Antibody Fv variants against Acinetobacter copper resistance protein C

The target is copper resistance protein C from Acinetobacter, and the binder is an antibody Fv.

Target sequence: MKQSILGALFLSLVFMTSHSFAHTTLLSATPAMNSVITQSPEKITLNFGDEVMLMNIKLLNAQGKNIPLNYQVNHDHKKSFDIAIPQLKAGQYTIFWMIMGADGHHMKGEYRFTLQAK

Starting Fv: VH: EVQLVQSGAEVKKPGASVKVSCKASGYIFLSGDIHWVRQAPGQGLEWIGGILIVFGLIFYRRKFQGRVTMTADTSTSTVYMELSSLRSEDTAVYYCARMVFHDTYFTYWGQGTLVTVSS VL: DVQVTQSPSSLSASVGDRVTITCRSSESLLTSNGKNVLSWYLHKPGKAPQLLIYEASNRYSGVPDRFSGSGSGTDFTLTISSLQPEDFATYYCQQDTNFIATFGQGTKVEIK

Predicted structure:
Amino acid sequence: MKQSILGALFLSLVFMTSHSFAHTTLLSATPAMNSVITQSPEKITLNFGDEVMLMNIKLLNAQGKNIPLNYQVNHDHKKSFDIAIPQLKAGQYTIFWMIMGADGHHMKGEYRFTLQAK
Amino acid sequence: EVQLVQSGAEVKKPGASVKVSCKASGYIFLSGDIHWVRQAPGQGLEWIGGILIVFGLIFYRRKFQGRVTMTADTSTSTVYMELSSLRSEDTAVYYCARMVFHDTYFTYWGQGTLVTVSS
Amino acid sequence: DVQVTQSPSSLSASVGDRVTITCRSSESLLTSNGKNVLSWYLHKPGKAPQLLIYEASNRYSGVPDRFSGSGSGTDFTLTISSLQPEDFATYYCQQDTNFIATFGQGTKVEIK
């Protein structure tokens, strides 16, 4: 008498949930948020929580005057952006940014850094 | 000492327009957003729209699209809200409010402007 | 648009009571830096709204300790630990996502 053993292999489906934030925003920057630096940086680096399109960026000095940046929007979605900036004078600076996520939602923010004379 | 000072009360007939001003002081005007919120009698707070002044971008609540126009005059640090084709249900107190650009909440409010629409 | 819904719409309470108001969002309000974009306001007739709580749980400057906020994601709570005479007002939650602000319908707290 041959008994056939039916092995049932139960494949447990492990749901790997990707950690996704509901609203992507700026996580870190160089110069760092609220930092004091002593050398004028050549660029600003922005790091976001997810891939985004950087829609707009402005740099203001302490008097609220715009310091022109040569950033042109492209449609690439990235987590990190490098934006060239001109030589800065000592003072406080504010970065204003606006992004669009892959779902079409917009987010905005600002942060400051201070450049001290050497 | 951030201040938002609004224009005075208005009485309007149906079909007219009203333009409310909000003069800001005590901060760098470009670094703050100005929004408009209203409350009709017996109703809750209702957001109308806002201006992201540093970028020159304006967003309206869909129900007001086509009837509302918001403008900013950087030389006088003043924001205007104009609401056209007025109806009796537009009777409300209209507030301007400031959101610091990186924030998502309103820390400073104007005193309110009563707009009354009656025949 | 993201909707926020408050509960209850009104309540009656006595001085000294603990009051709890809930706010539920149609979408998560949690950002990638761990902050919830939800705030609470107090509003009395004839006065501008007053900010009480920002980023779900932070008391704004000058707000008494009896006010506290909690919650994350879609569910949020405002608690008044011991109601005072000046606390009879209407309370609103508010979110700001995608540059569109939305207020809850309000919760009126009345003297019992």

The site is mostly a face of β-strands, where target F96 and M98 offer nonpolar surface alongside N56, K58, L60 and the stretch from H105 to E110. A target loop including H23, T24 and T25 adds to it. In the starting model, the heavy chain covers the region around F96 and K108, while the light chain meets that loop and H105 to K108.

Fv residues are marked heavy or light, and unmarked residues belong to the target. Numbering is sequential along each chain and follows no antibody scheme. Every structure and binding effect described here is computed, not measured. Each mutant is compared with the parent, meaning the best design up to that point.

1. Heavy F101V/light S32G is worth a look, because it is predicted to improve binding. In CDR-H3, the valine keeps the phenylalanine's contacts with F96 and K108, including a backbone hydrogen bond to K108, but gives up G109 and E110. In CDR-L1, the serine rests against F21 and bonds to the backbone of H23 and T25, whereas glycine only grazes the target. Light S28 and light L30 also lose their bonds to H23, while heavy V54 gains L60, heavy F55 trades I57 for K108, and light N33 reaches M107. This mutant alone cannot tell us which replacement matters. The pair becomes the parent.

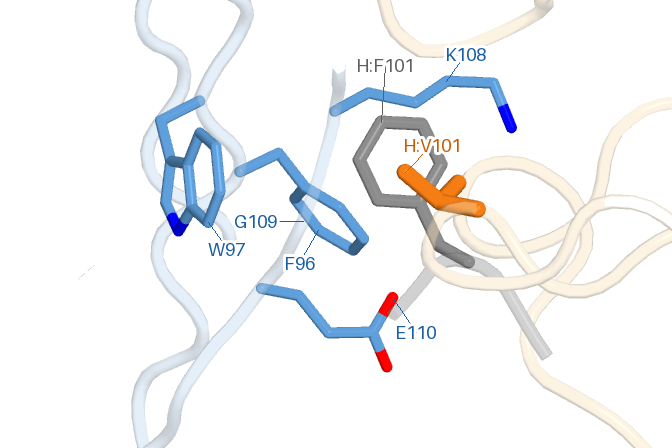
Heavy F101V beside target F96, K108, G109 and E110, with the old side chain gray, the new one orange and target residues blue. These views use one predicted model apiece and draw its polar contacts as dashes; some don't hold up in repeat predictions, and the text doesn't count them.

2. With light G32S applied, predicted binding is about the same. Glycine skims H23, T24 and M107, and the restored serine only brushes T25 and M107, without recovering its original hydrogen bonds. Since this mutant differs from the start only by heavy F101V, the valine probably accounts for the earlier gain. The parent keeps glycine.

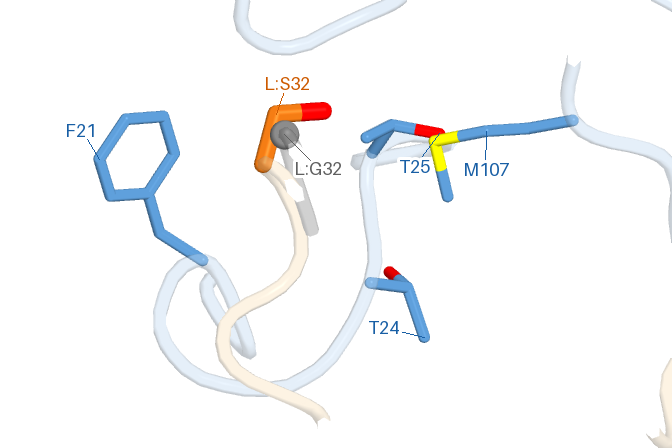
Light G32S with target F21, T24, T25 and M107.

3. The expected consequence of heavy F55Y is weakened binding. This CDR-H2 phenylalanine lies across N56, K58, F96, W97, M98 and K108. Tyrosine keeps most of that, loses K58 and adds a hydrogen bond to the backbone of W97. The new bond may not repay the cost of stripping water from the hydroxyl and fitting it into a snug site. Phenylalanine stays.

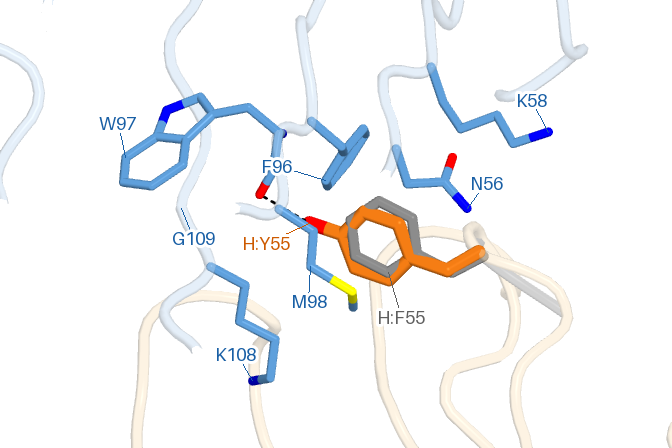
Heavy F55Y with target N56, K58, F96, W97 and M98.

4. Heavy F55Q deserves a look, because it greatly impairs modelled binding. Glutamine holds only N56, through packing and a backbone hydrogen bond, and abandons the rest of the ring's footprint. Elsewhere, heavy S31 leaves F96 and heavy D103 loses its bond to K108, and new light-chain contacts do not compensate. A flexible polar amide seems a poor cover for the nonpolar surface of F96 and M98. The parent is unchanged.

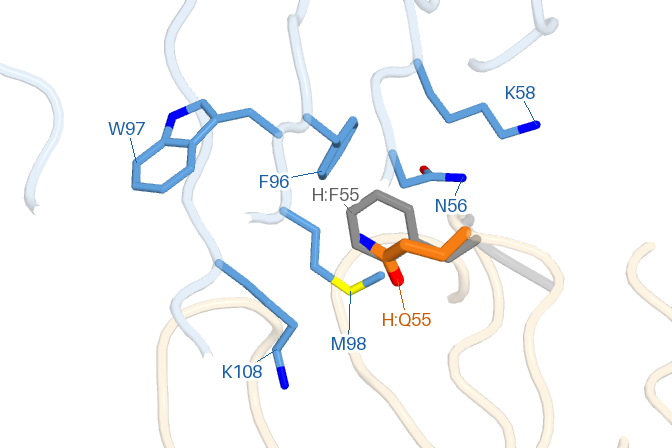
Heavy F55Q with target N56, F96, M98 and K108.

5. With heavy V54Y/light G32L applied, binding is predicted to be sharply reduced. In the parent, heavy V54 nestles against K58, L60 and F96, and light G32 hardly meets the target. The mutant cannot be placed reliably, so there are no new contacts to interpret. Both replacements add bulk, making crowding plausible, but neither can be singled out. Neither is carried forward.

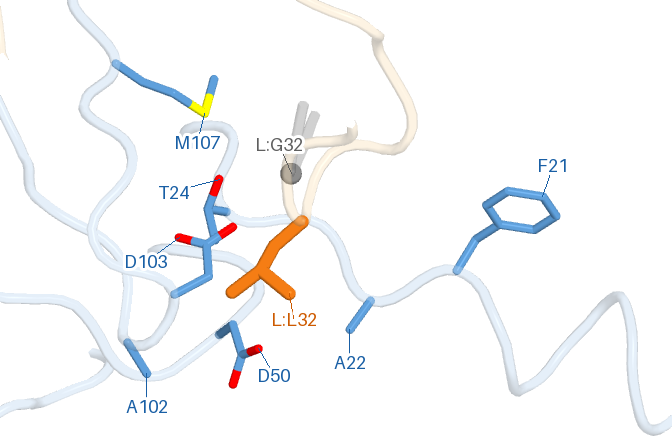
Light G32L with target F21, A22, T24 and M107.

6. The computed consequence of heavy F55M is much weaker binding. Methionine still reaches N56, F96, W97 and M98 and makes a backbone hydrogen bond to N56, but it misses K58 and K108. Hydrophobicity alone therefore looks insufficient: a flat, rigid ring probably fills this surface in a way that a flexible chain cannot. The parent stands.

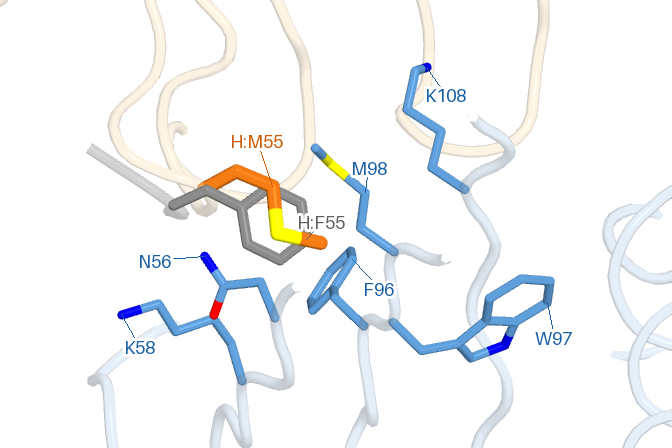
Heavy F55M with target K58, F96, W97, M98 and K108.

7. Heavy F55A merits a look, because it is predicted to impair binding severely. Alanine removes the ring that spans from N56 and K58 to F96 and M98, and the modelled complex is too uncertain to show what takes its place. The simplest inference is that a methyl group leaves an important patch uncovered. The replacement is dropped.

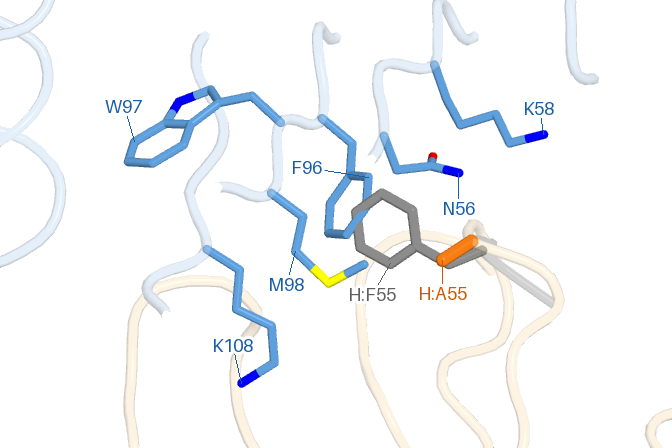
Heavy F55A with target N56, K58, F96 and M98.

8. With heavy V101Y applied, binding is expected to be reduced. Tyrosine retains the valine's contacts with F96 and K108, adds G109 and bonds to the backbone of W97. CDR-H2 rearranges, however: despite some new contacts, heavy V54 loses L60 and heavy F55 loses M98 and K108. A large ring here may compete with that loop for room, which would also fit valine's advantage over the starting phenylalanine. Valine stays.

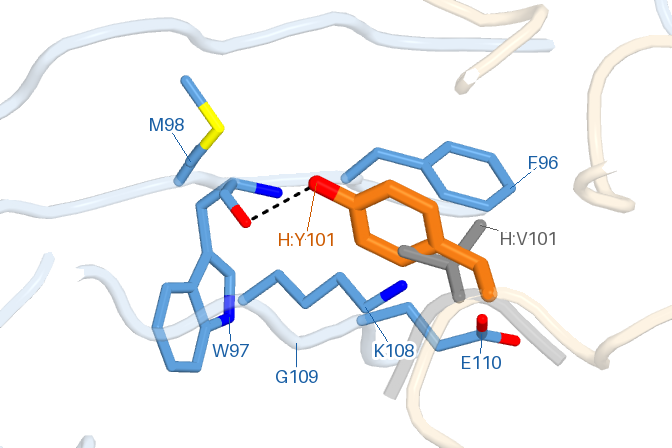
Heavy V101Y with target F96, W97, K108 and G109.

9. The predicted consequence of heavy V101T is weakened binding. Threonine keeps the F96 contact and the backbone bond to K108 but no longer packs against that lysine. The Fv shifts on the target, with heavy F55 losing K108 and light N33 losing M107. Threonine is close to valine in shape, so the likely trouble is a hydroxyl where nonpolar neighbours suit a methyl. The parent is retained.

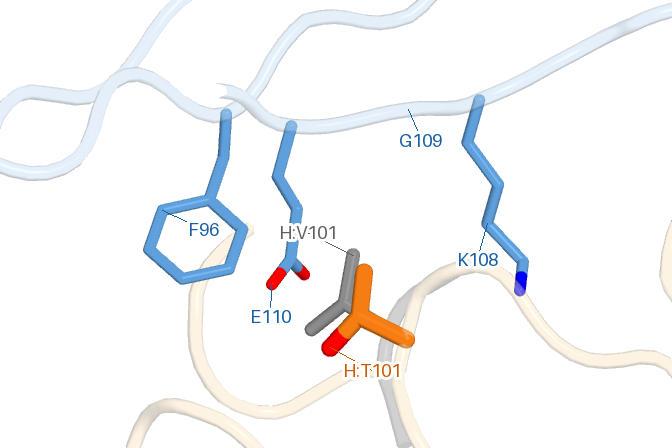
Heavy V101T with target F96, K108, G109 and E110.

10. Light N33S is worth a look, because it leaves predicted binding essentially where it is. The asparagine leans on M107 and makes a backbone hydrogen bond to T24, while serine has only glancing contact with M107 and the nearby target loop. As with light position 32, this part of CDR-L1 appears to contribute little through any particular contact. The parent keeps asparagine.

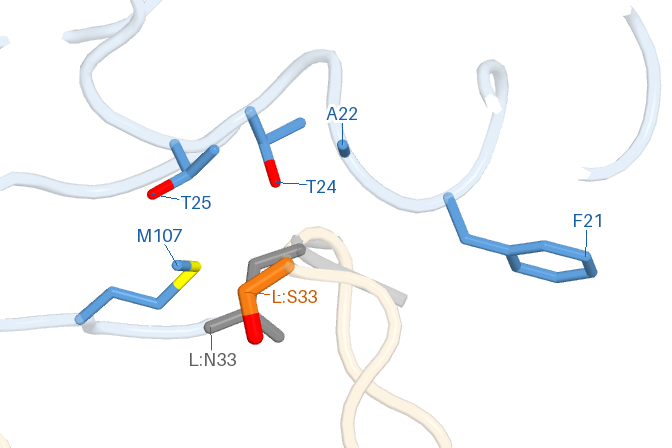
Light N33S with target F21, A22, T24, T25 and M107.

11. With heavy V100R applied, computed binding is enhanced. The valine is only marginally in touch with K108 and E110, and the arginine merely grazes K108. Elsewhere, light L30 gains F21 and heavy F55 loses K108. These contacts do not explain the gain, although a long, positively charged side chain near E110 could be electrostatically favorable. This mutant becomes the parent.

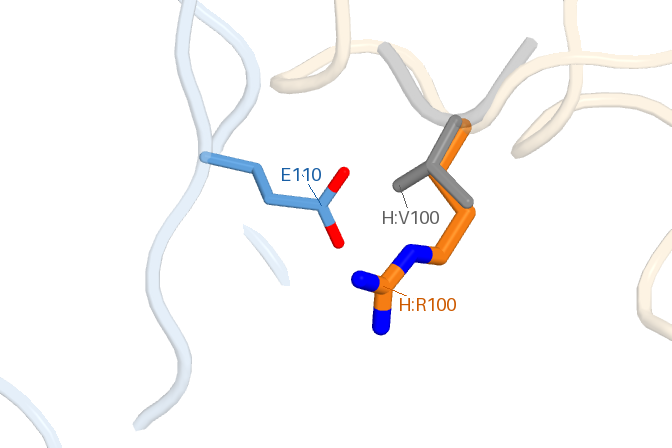
Heavy V100R with target E110.

12. The modelled consequence of heavy F55I is greatly weakened binding. Isoleucine keeps N56 and M98 and adds a backbone hydrogen bond to N56, but loses K58, F96 and W97. The light chain also gives up contacts with T24 and M107. A short, branched side chain apparently cannot reproduce the ring's broad face. The parent keeps phenylalanine.

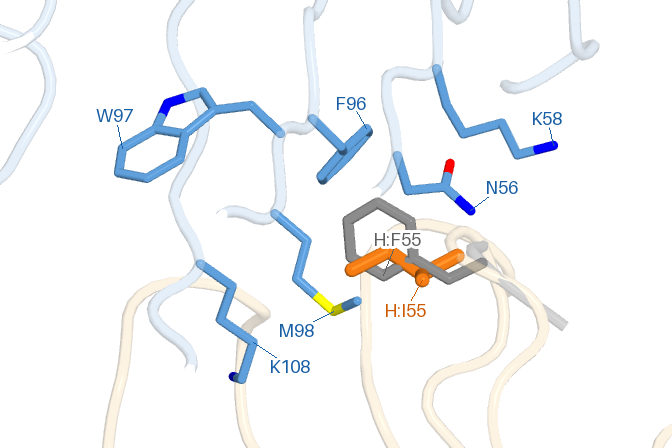
Heavy F55I with target N56, K58, F96, W97 and M98.

13. Heavy H102A deserves a look, because it is expected to improve binding. The histidine lies against G109 and E110 and hydrogen bonds to E110 through its side chain. Alanine preserves the packing and bonds to E110 through its backbone instead. The imidazole thus seems dispensable, and a small residue may let the main chain settle more comfortably against the strand. Alanine is carried into the parent.

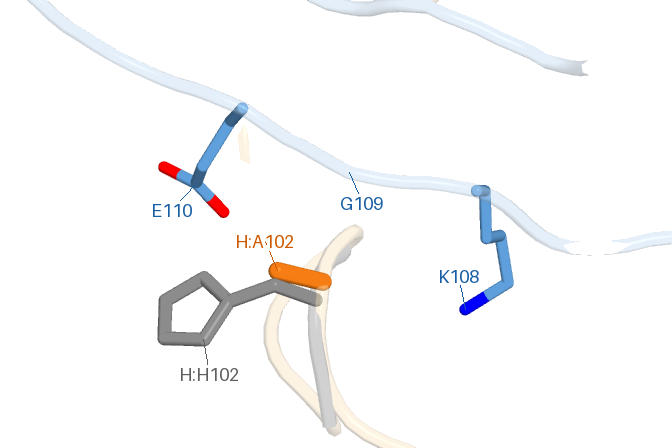
Heavy H102A with target K108, G109 and E110.

14. With heavy D103P applied, predicted binding is reduced. The aspartate makes a backbone hydrogen bond to K108, whereas proline finds no lasting contact. Neighbouring heavy A102 also loses its hold on G109 and E110, although heavy F55 regains K108. Proline lacks an amide hydrogen and restricts the main chain, so it probably distorts this part of CDR-H3. Aspartate stays.

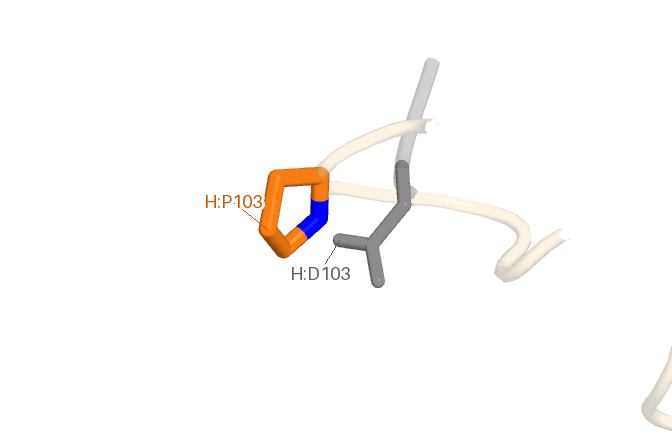
Heavy D103P, with no target residue near enough to be drawn.

The best design overall is mutant 13, which carries heavy V100R/F101V/H102A and light S32G. It is predicted to bind far better than the start, and its interface is modelled with confidence. In that model heavy R100 forms a salt bridge with E110, which supports an electrostatic reading of its benefit.

Final Fv: VH: EVQLVQSGAEVKKPGASVKVSCKASGYIFLSGDIHWVRQAPGQGLEWIGGILIVFGLIFYRRKFQGRVTMTADTSTSTVYMELSSLRSEDTAVYYCARMRVADTYFTYWGQGTLVTVSS VL: DVQVTQSPSSLSASVGDRVTITCRSSESLLTGNGKNVLSWYLHKPGKAPQLLIYEASNRYSGVPDRFSGSGSGTDFTLTISSLQPEDFATYYCQQDTNFIATFGQGTKVEIK

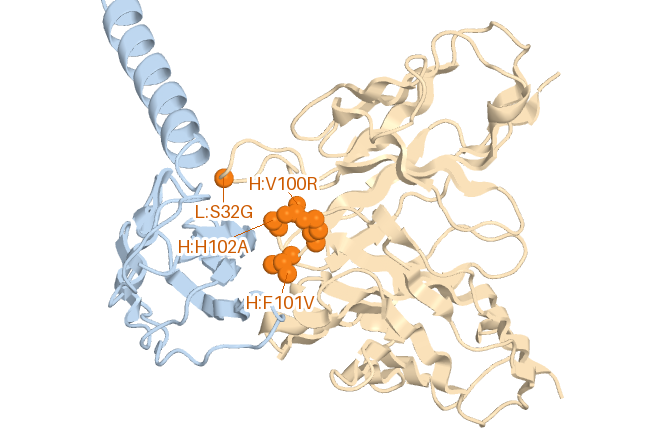
The whole final complex, with the target pale blue, the binder pale orange and the side chains that differ from the start as orange spheres.

For this target, the predictions favor above all a phenylalanine at heavy 55, lying across the patch around F96 and M98. Tyrosine there is worse, and glutamine, methionine, isoleucine and alanine are far worse. In CDR-H3 they favor arginine at heavy 100 near E110, a compact nonpolar valine at heavy 101 against F96 and K108, a small alanine at heavy 102, and a backbone at heavy 103 that can bond to K108. Heavy V54 adds nonpolar packing against L60 and F96. The salt bridge from heavy D33 to K108 and the packing of light F99 against M98 and H106 to K108 appear in both the starting and final models, though neither residue is varied.

Light positions 32 and 33 tolerate the small residues tried. The predictions argue against replacing the heavy 55 phenylalanine, placing an aromatic or polar side chain at heavy 101, putting proline at heavy 103, or enlarging heavy 54 and light 32 together.